Student: One arginine among a crowd of acids: that is what catches my eye at this site. The target is a GNAT family N-acetyltransferase from a Paracoccaceae bacterium, an enzyme class that moves acetyl groups from acetyl-CoA onto other molecules.
Target sequence: MTNPDSSLMLKQATLYDQDKIYRWLACSDATPEMLGPPTFPDAPVPTYEEFCDDYNDEAFLDHGDFRLFLIVVDQEEIGAVSYFIRDQVAELDLWIASKHNWNKGYGSSALITAIGKLKREEKVDILIIRPSARNKRAVASYQKAGFEHYNPDKHDIPQWCLTENLDYEDAVVLVQFVNDPIL
The binder is a 72-residue miniprotein.
Starting binder: MFKVPIRIRYRDGRTRSFVPSLTRAARLFSRFVRLYQRNPSGELTEEMRYLREKIAESNPEYSRLVEELIRS

This is the structural model for those sequences.
């Protein structure tokens, strides 16, 4: 693949980024579009203490089954992308911190970049991302990155992808299959 | 955004990786595990006892995992 925007890159997040990532999640103009009442009462905004309990030293390792990266465009850190690997499935998460950076293809580009890294460096067969169906902007962006709605008539995926640790009551499962032909 | 795994380390040497959801029960569970595993005595603090109680009120499966960890 050519590099159509050499200014977009992923930078390994470190523990020094913890506070910044919290503020992106909890204290930005993007926050009510993904977390908290009235729209997302099922996905509450975390407190700082709750966030730091989850995003501790182990969340910022540069190896292992969970990786977290800052998305950098034109020297601006605009959000984060992560992946967690279980049973040769990678679940990705994405956050573009400020709404002025939305609708510019950065979400899709960051996902494509992270997927390329996964394909080169990890043993994964399946990629998933599980947003709320209410978040149509995010779903469309993920489809531009090559994800499609899971169709049980076409493929099997591990049961946990469908039932475990859903962030939203109306979560949808979007999938991409690594190295498999399109059926 | 809260797909960070929790590594449960049982005293009998078993380990288990678990990815909690965004629910309140999952956050209470995550905090309990982290506090408990940092406490070398294995004795429950007041905060741990509070969390244990709230987890039991909220989610039976997380409560079972908490009790398994304590008994290990």
């Amino acid at each position: 693949m050519t590099n159509p925007d050499s200014s977009l890159m992923l930078k390994q997040a470190t523990l020094y980024d913890q506070d910044k990532i919290y503020r992106w999640l909890a204290c930005s103009d993007a926050t009510p579009e993904m977390l908290g009442p009235p729209t997302f009462p099922d996905a509450p905004v975390p407190t700082y203490e709750e966030f730091c309990d989850d995003y501790n030293d182990e969340a910022f390792l540069d190896h292992g089954d969970f990786r977290l990266f800052l998305i950098v465009v034109d020297q601006e850190e605009i959000g984060a992308v992560s992946y967690f690997i279980r049973d040769q499935v990678a679940e990705l998460d994405l956050w573009i911190a400020s709404k002025h950076n939305w609708n510019k293809g950065y979400g899709s580009s960051a996902l494509i970049t992270a997927i390329g890294k996964l394909k080169r460096e990890e043993k994964v067969d399946i990629l998933i991302i599980r947003p709320s169906a209410r978040n149509k902007r995010a779903v469309a962006s993920y489809q531009k990155a090559g994800f499609e709605h899971y169709n049980p008539d076409k493929h099997d995926i591990p049961q946990w992808c469908l039932t475990e640790n859903l962030d939203y009551e109306d979560a949808v499962v979007l999938v991409q299959f690594v190295n498999d032909p399109i059926l | 955004m809260f797909k960070v795994p929790i590594r449960i380390r049982y005293r009998d040497g078993r380990t288990r990786s678990f990815v909690p959801s965004l629910t309140r029960a999952a956050r209470l569970f995550s905090r309990f595990v982290r506090l408990y595993q940092r406490n070398p005595s294995g004795e429950l603090t007041e905060e741990m006892r509070y969390l244990r109680e709230k987890i039991a009120e909220s989610n039976p499966e997380y409560s079972r995992l908490v009790e398994e960890l304590i008994r290990s």
The arginine I mean is the target's Arg130. Around it I count Glu91, Asp93 and Asp167, with Glu50, Asp53, Asp54, Glu58 and Asp65 further along. What meets them?

Tutor: Mostly basic side chains. In the starting model the binder's Lys3 pairs with the target's Glu91 and Asp167, though it also sits near Arg130, a like charge. The binder's Arg7, Arg9, Arg27, Arg31 and Arg34 reach other acids. Between them, the binder's first two residues lie on greasier ground around the target's Leu25 and Tyr55. Every structure and every binding effect we discuss is computed; none has been measured.

Student: The first edit is Ala25→Ser, in the binder's first helix. Ala25 has no steady contact with the target. Predict the consequence for target engagement.

Tutor: Probably stronger engagement, so this version becomes the parent. Ser25 has no steady target contact either, so the interface doesn't explain the predicted gain. The swap adds a small polar group, and any benefit is presumably indirect.

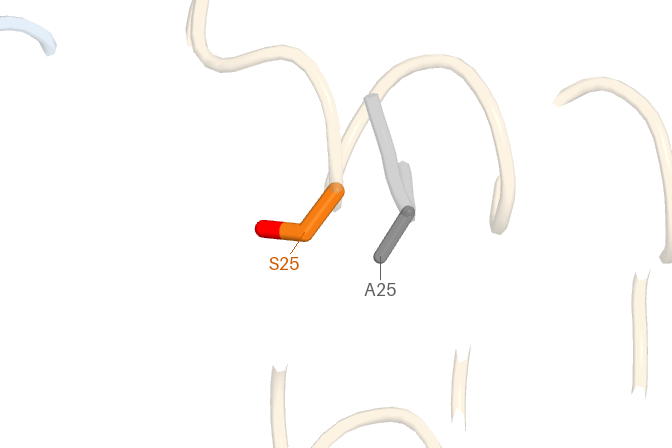
Close-up of Ala25→Ser, with the old side chain in gray and the new one in orange; target residues are blue where drawn, but none is close enough here. Dashes in these pictures mark polar contacts in a single prediction; some don't hold up in repeat predictions, and the text doesn't count them.

Student: Next come Phe2→Met + Lys3→Arg, at the start of the binder's chain. Phe2, in a loop, packs against the target's Leu25, Pro46, Phe51 and Tyr55. Lys3, on the first strand, has salt bridges with the target's Glu91 and Asp167 and lies against Asp93. Does the pair hurt the binder's binding?

Tutor: No, the prediction is that it helps, and the double edit is the new parent. Met2 now nestles among the target's Ile21, Leu25, Ala80 and Trp95, while its backbone hydrogen-bonds to Tyr55 and Asp93. Arg3 keeps both salt bridges and adds one with Asp93. An extra charge pairing may contribute, but the edits arrive together, so neither can claim the gain.

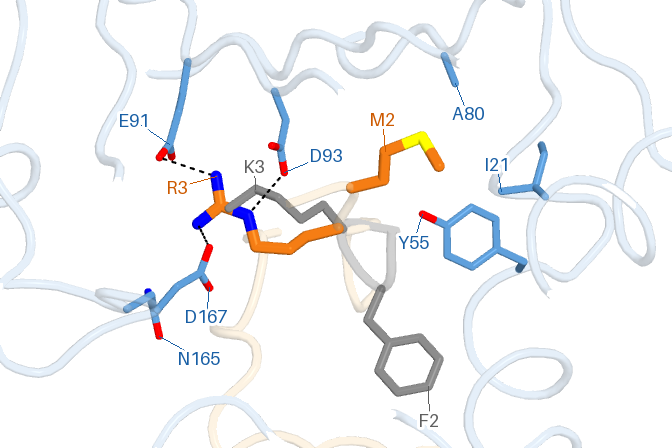
Close-up of Phe2→Met + Lys3→Arg, the old binder laid onto the new pose, with the target's Ile21, Tyr55, Ala80, Glu91, Asp93, Asn165 and Asp167.

Student: This round pairs Met1→Arg + Phe18→His. The binder's Met1 packs on the target's Leu35 and Trp95, and its backbone hydrogen-bonds to Asp93. Phe18, on the second strand, packs on Asn165. Is the variant a stronger binder?

Tutor: No, it is predicted to be a much weaker one, and the parent stays. Arg1 does gain a salt bridge with the target's Asp93, yet that doesn't rescue the design. His18 only grazes Asn165. A plausible reason is that both edits trade greasy bulk for polarity, though the round can't say which one matters more.

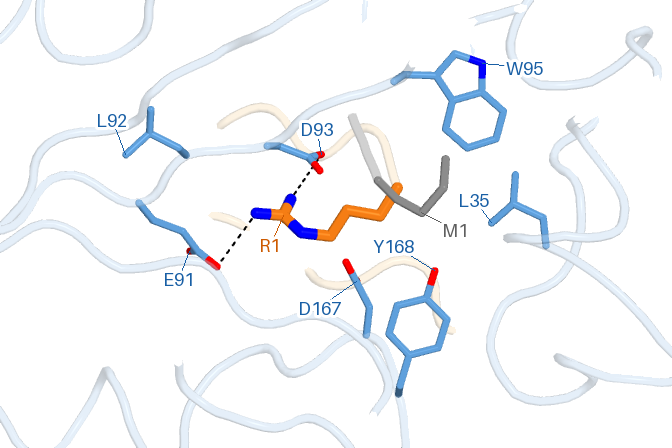
Close-up of Met1→Arg, with the target's Leu35, Glu91, Leu92, Asp93, Trp95, Asp167 and Tyr168.

Student: Now Leu22→Tyr, in the loop leading into the binder's first helix. Leu22 packs on the target's Asp167 and hydrogen-bonds to it through its backbone. Is the variant worth pursuing for binding?

Tutor: No, it is predicted to bind worse, so the parent is unchanged. What's instructive is that Tyr22 keeps the backbone hydrogen bond and the packing on Asp167, and also reaches the target's Ala43 and Pro46. On paper that is more contact, not less. The contacts don't explain the drop.

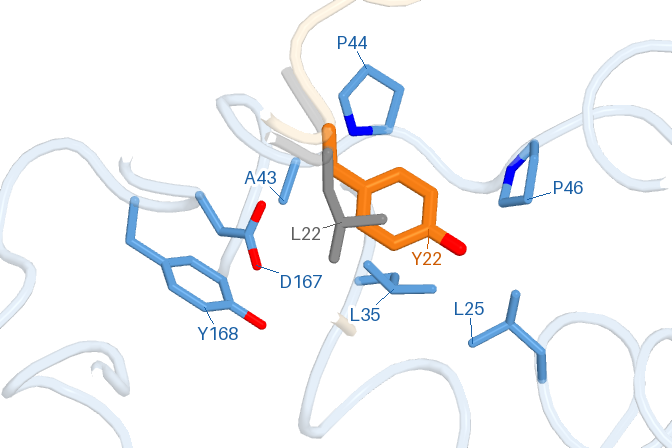
Close-up of Leu22→Tyr, with the target's Leu25, Leu35, Ala43, Pro44, Pro46, Asp167 and Tyr168.

Student: Then Arg3→Glu + Leu22→Phe. The binder's Arg3 bridges the target's Glu91, Asp93 and Asp167, close to Arg130. Leu22 still has its packing and backbone hydrogen bond at Asp167. Does this weaken the interaction between the binder and the target?

Tutor: Yes, by a large margin in the prediction, and the parent holds. The model can't place this binder with any confidence, so there are no new contacts to read. The likeliest reason is charge: a glutamate at position 3 would face three acids, with only Arg130 to favor it. Phe22 comes along too, so its share remains unknown.

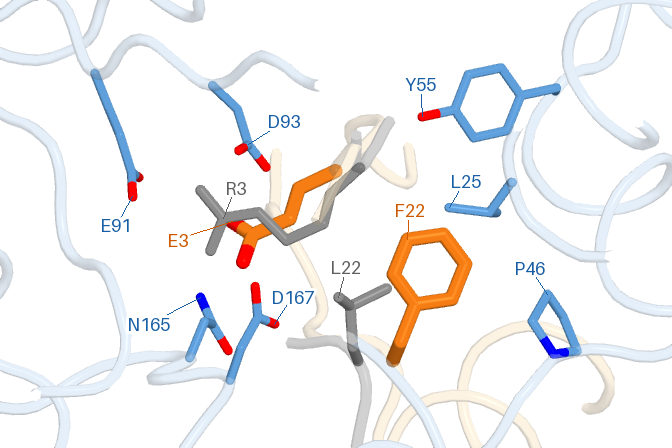
Close-up of Arg3→Glu + Leu22→Phe, with the target's Leu25, Pro46, Tyr55, Glu91, Asp93, Asn165 and Asp167.

Student: Pro20→Val is next, on the binder's second strand. Pro20 makes only a glancing contact with the target's Asn165. Is binding lost?

Tutor: No, the model expects it to be gained, and this becomes the parent. Val20 itself does little more, brushing Asn165 and Asp167. The changes are elsewhere: the binder's Arg3 side chain now hydrogen-bonds to the backbone of Asn165, and Pro5 packs on the target's Ala59, while Met1 and Met2 give up some contacts. The effect may therefore be indirect.

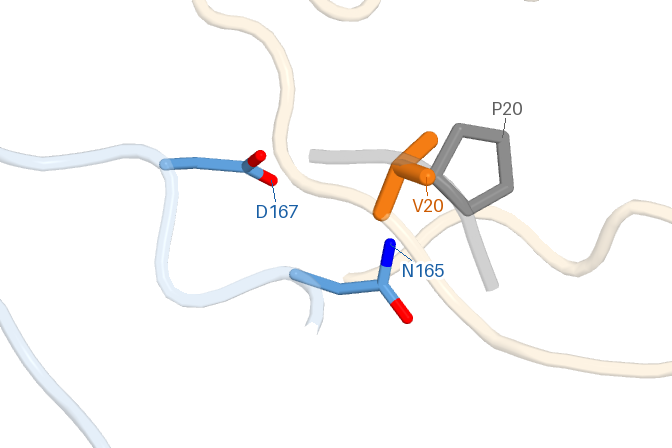
Close-up of Pro20→Val, with the target's Asn165 and Asp167.

Student: Back to position 3 with Arg3→Lys. Arg3 bridges the target's Glu91 and Asp167, packs on Asp93 and hydrogen-bonds to the backbone of Asn165. Its own backbone bonds to Tyr55 and Asp93. Predict the consequence for target engagement.

Tutor: Probably no change in engagement, so the parent stays as it is. Lys3 holds on to the Glu91 bridge, the packing on Asp93 and both backbone hydrogen bonds, but loses the bridge to Asp167 and the bond to Asn165. Keeping the positive charge may be what counts. It also leaves open how much arginine contributed when it arrived alongside Met2.

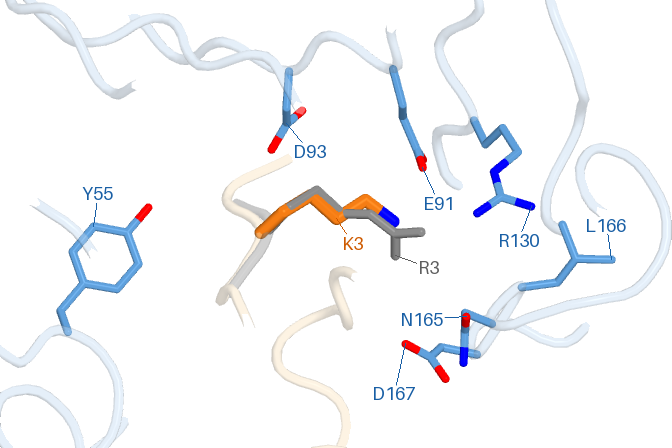
Close-up of Arg3→Lys, with the target's Tyr55, Glu91, Asp93, Arg130, Asn165, Leu166 and Asp167.

Student: Now Arg27→Tyr + Tyr62→Asp. The binder's Arg27, in the first helix, bridges the target's Glu50, packs on Pro44 and Pro46, and hydrogen-bonds to the backbone of Pro44. Tyr62, in the third helix, packs on and hydrogen-bonds to Asp167. Does the pair hurt binding?

Tutor: Yes, the predicted loss is large, and the parent is kept. Tyr27 packs on Glu50 and Asp53 and hydrogen-bonds to Asp53, but can't supply a positive charge. Asp62 has no steady contact. Both edits make the binder less positive against an acidic surface, which is a likely reason, but their effects can't be separated.

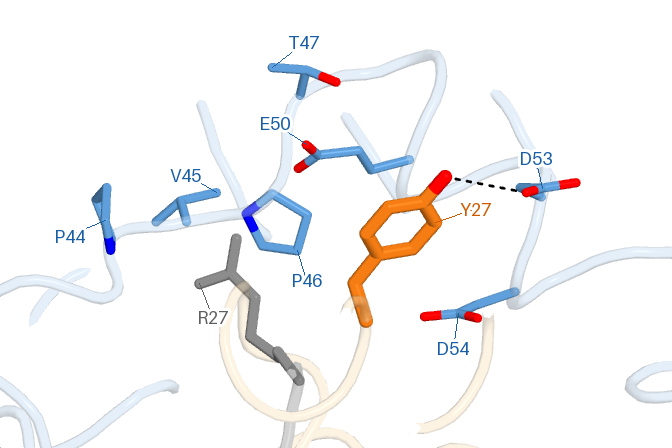
Close-up of Arg27→Tyr, with the target's Pro44, Val45, Pro46, Thr47, Glu50, Asp53 and Asp54.

Student: The edit here is Arg7→Thr, on the binder's first strand. Arg7 has salt bridges with the target's Glu58 and Asp65. Is the variant a stronger binder?

Tutor: No, it is predicted to bind about as well, so the parent doesn't move. Thr7 touches nothing steadily, and the binder's Ser17 loses its hydrogen bond to Asp65 as well. Two salt bridges vanish at no predicted cost. One inference is that they lie exposed to water, where such pairs often add little.

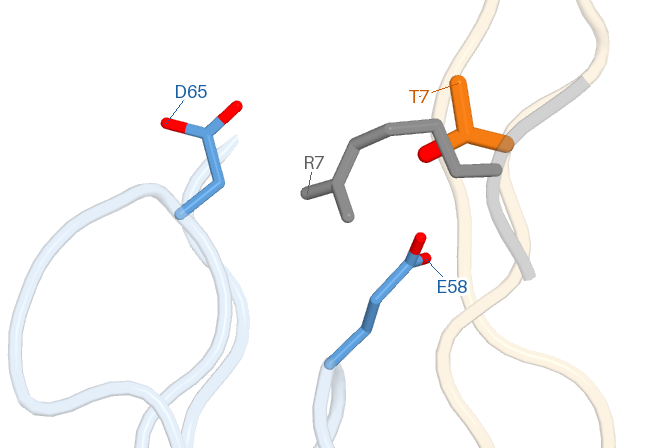
Close-up of Arg7→Thr, with the target's Glu58 and Asp65.

Student: And Arg7→Glu, from the same parent? It removes the same two bridges and reverses the charge besides. Is it worth pursuing for binding?

Tutor: Not for binding; the prediction is again unchanged, and so is the parent. Glu7 makes no steady contact, and Ser17's bond to Asp65 is lost once more. If Glu7 simply points away from the target's acids, its charge would cost little. Position 7 looks tolerant.

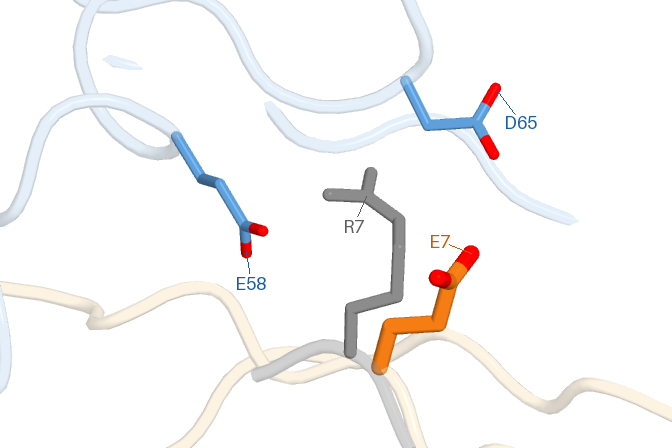
Close-up of Arg7→Glu, with the target's Glu58 and Asp65.

Student: This round joins Ser17→Leu + Leu22→Ile. The binder's Ser17, on the second strand, hydrogen-bonds to the target's Asp65 and packs on Phe84. Leu22 now packs on Leu25 and Leu35. Does the pair weaken the interaction?

Tutor: Yes, severely, according to the model, and the parent remains. Leu17 packs on Asp65 and Phe84, while Ile22 only skims Leu35, Pro44, Pro46 and Asp167. The lost Ser17 hydrogen bond isn't enough of an explanation, since both Arg7 edits lose it without a predicted penalty. Greasy bulk against the charged Asp65 may be part of it; so may the looser fit at position 22.

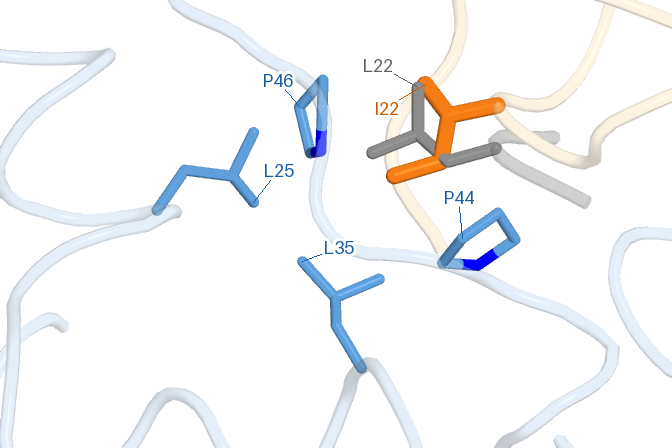
Close-up of Leu22→Ile, with the target's Leu25, Leu35, Pro44 and Pro46.

Student: Met1→Ile comes next. In this parent the binder's Met1 packs on the target's Met34 and Phe40, with a backbone hydrogen bond to Asp93. Is binding lost?

Tutor: No, the prediction is that it's preserved, with no new parent. Ile1 packs on Met34 and Leu35, and the backbone bond to Asp93 disappears. One greasy side chain seems able to stand in for another here.

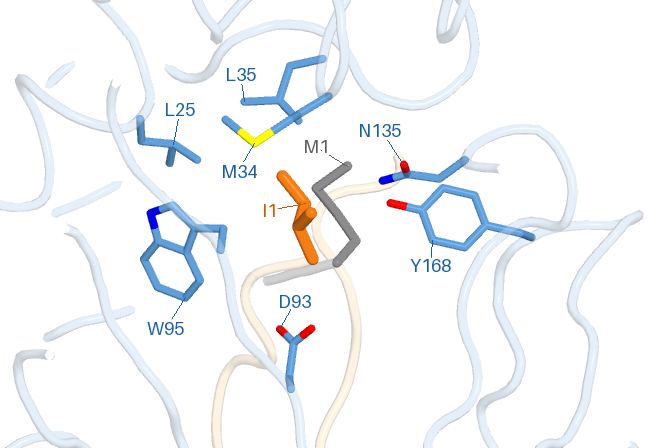
Close-up of Met1→Ile, with the target's Leu25, Met34, Leu35, Asp93, Trp95, Asn135 and Tyr168.

Student: Then Leu22→Pro + Arg24→Lys. Leu22 packs on the target's Leu25 and Leu35. Arg24, at the start of the binder's first helix, packs on Pro44 and shares a backbone-to-backbone hydrogen bond with Asp42. Predict the consequence for target engagement.

Tutor: Probably weaker engagement, so the parent stands. Pro22 just brushes Leu35, Ala43 and Pro44. Lys24 still packs on Pro44 but loses the bond to Asp42. The smaller side chain at 22 may fill the site less well, though the lysine could share the blame.

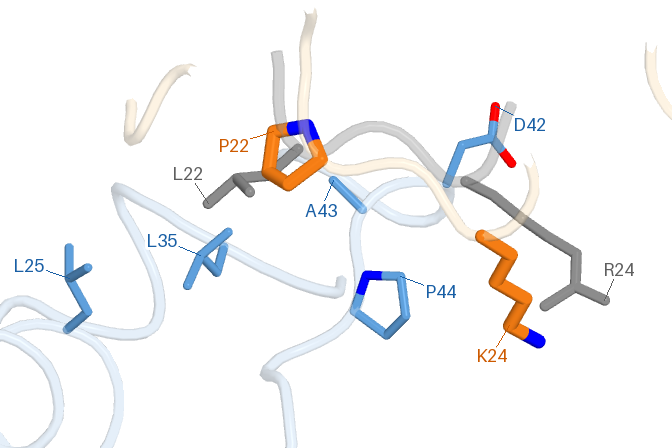
Close-up of Leu22→Pro + Arg24→Lys, with the target's Leu25, Leu35, Asp42, Ala43 and Pro44.

Student: Thr23→Ala, in the same binder loop. Thr23 packs on the target's Asp167 and Tyr168. Does it hurt the binder's binding?

Tutor: Yes, it is predicted to, and the parent is retained. Ala23 packs on Phe40 instead, and the binder's Glu61 loses a hydrogen bond to Asn165. Alanine is smaller and has no hydroxyl, so it probably suits the polar Asp167 less well.

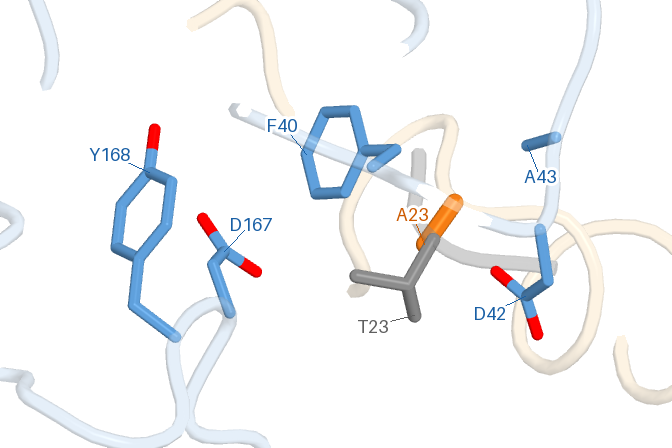
Close-up of Thr23→Ala, with the target's Phe40, Asp42, Ala43, Asp167 and Tyr168.

Student: Leu22→Tyr returns, this time on a parent that carries Val20. Leu22 packs on the target's Leu25 and Leu35 here, not on Asp167. Is the variant a stronger binder?

Tutor: Yes, stronger by prediction, and it becomes the parent. Tyr22 packs on the target's Pro46 and Asp54, and its side chain hydrogen-bonds to Asp54 and to the backbone of Glu50. In the earlier attempt it had neither bond. A ring that can also hydrogen-bond plausibly suits this mix of proline and acid. The same edit, then, can be judged differently on a different background.

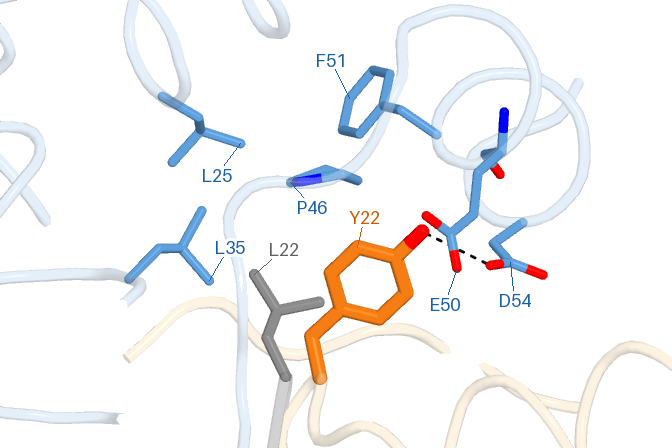
Close-up of Leu22→Tyr on the parent with Val20, with the target's Leu25, Leu35, Pro46, Glu50, Phe51 and Asp54.

Student: Glu61→Phe is in the binder's third helix, where Glu61 only grazes the target's Glu164. Is it worth pursuing for binding?

Tutor: No, it is predicted to bind worse, and the parent stays. Phe61 packs on Glu164 and Asn165, so contact grows. But a greasy ring on a polar, charged patch is probably a poor match, and the binder's Arg3 loses its bond to the backbone of Asn165.

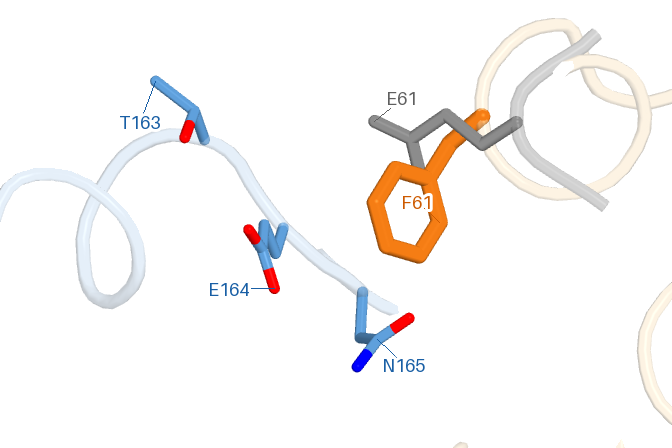
Close-up of Glu61→Phe, with the target's Thr163, Glu164 and Asn165.

Student: So which design ends up best?

Tutor: The parent from the second Leu22→Tyr round. It carries Phe2→Met, Lys3→Arg, Pro20→Val, Leu22→Tyr and Ala25→Ser, and is predicted to bind far better than the start.
Final binder: MMRVPIRIRYRDGRTRSFVVSYTRSARLFSRFVRLYQRNPSGELTEEMRYLREKIAESNPEYSRLVEELIRS

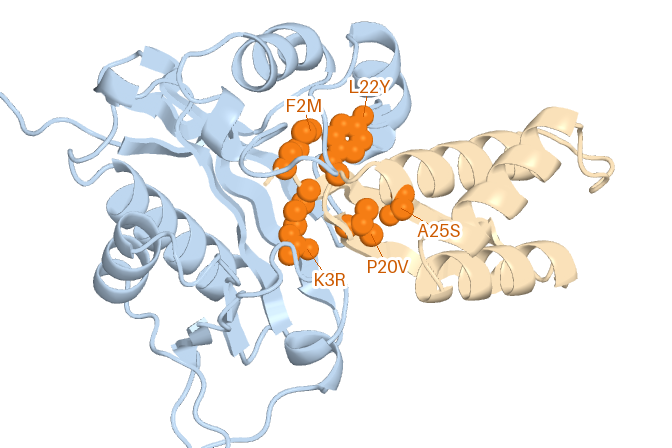
The whole final complex, with the target in pale blue, the binder in pale orange and the side chains that differ from the start as orange spheres.

Student: What does this target want from a binder, then?

Tutor: The predictions favor positive charge where the acids cluster. Position 3 should be arginine or lysine, facing Glu91 and Asp167; glutamate there goes with a collapse, though Phe22 was present too. Arg27, which pairs with Glu50, looks worth keeping, with the caveat that it was only tested alongside Tyr62→Asp. Arg9 and Arg34 also pair with acids in the final model, but neither was edited. Not every salt bridge matters equally: position 7 accepts threonine or even glutamate.

Positions 1 and 2 sit on greasy ground. Methionine serves at both, and isoleucine does as well at 1. Position 22 favors a tyrosine that reaches Pro46, Glu50 and Asp54, but only on the background with Val20. Thr23 is better left alone than cut to alanine.

What to avoid is greasy bulk beside the target's charged residues, as with Phe61 near Glu164 and perhaps Leu17 near Asp65. And don't just count contacts: several edits added them and were still predicted to bind worse.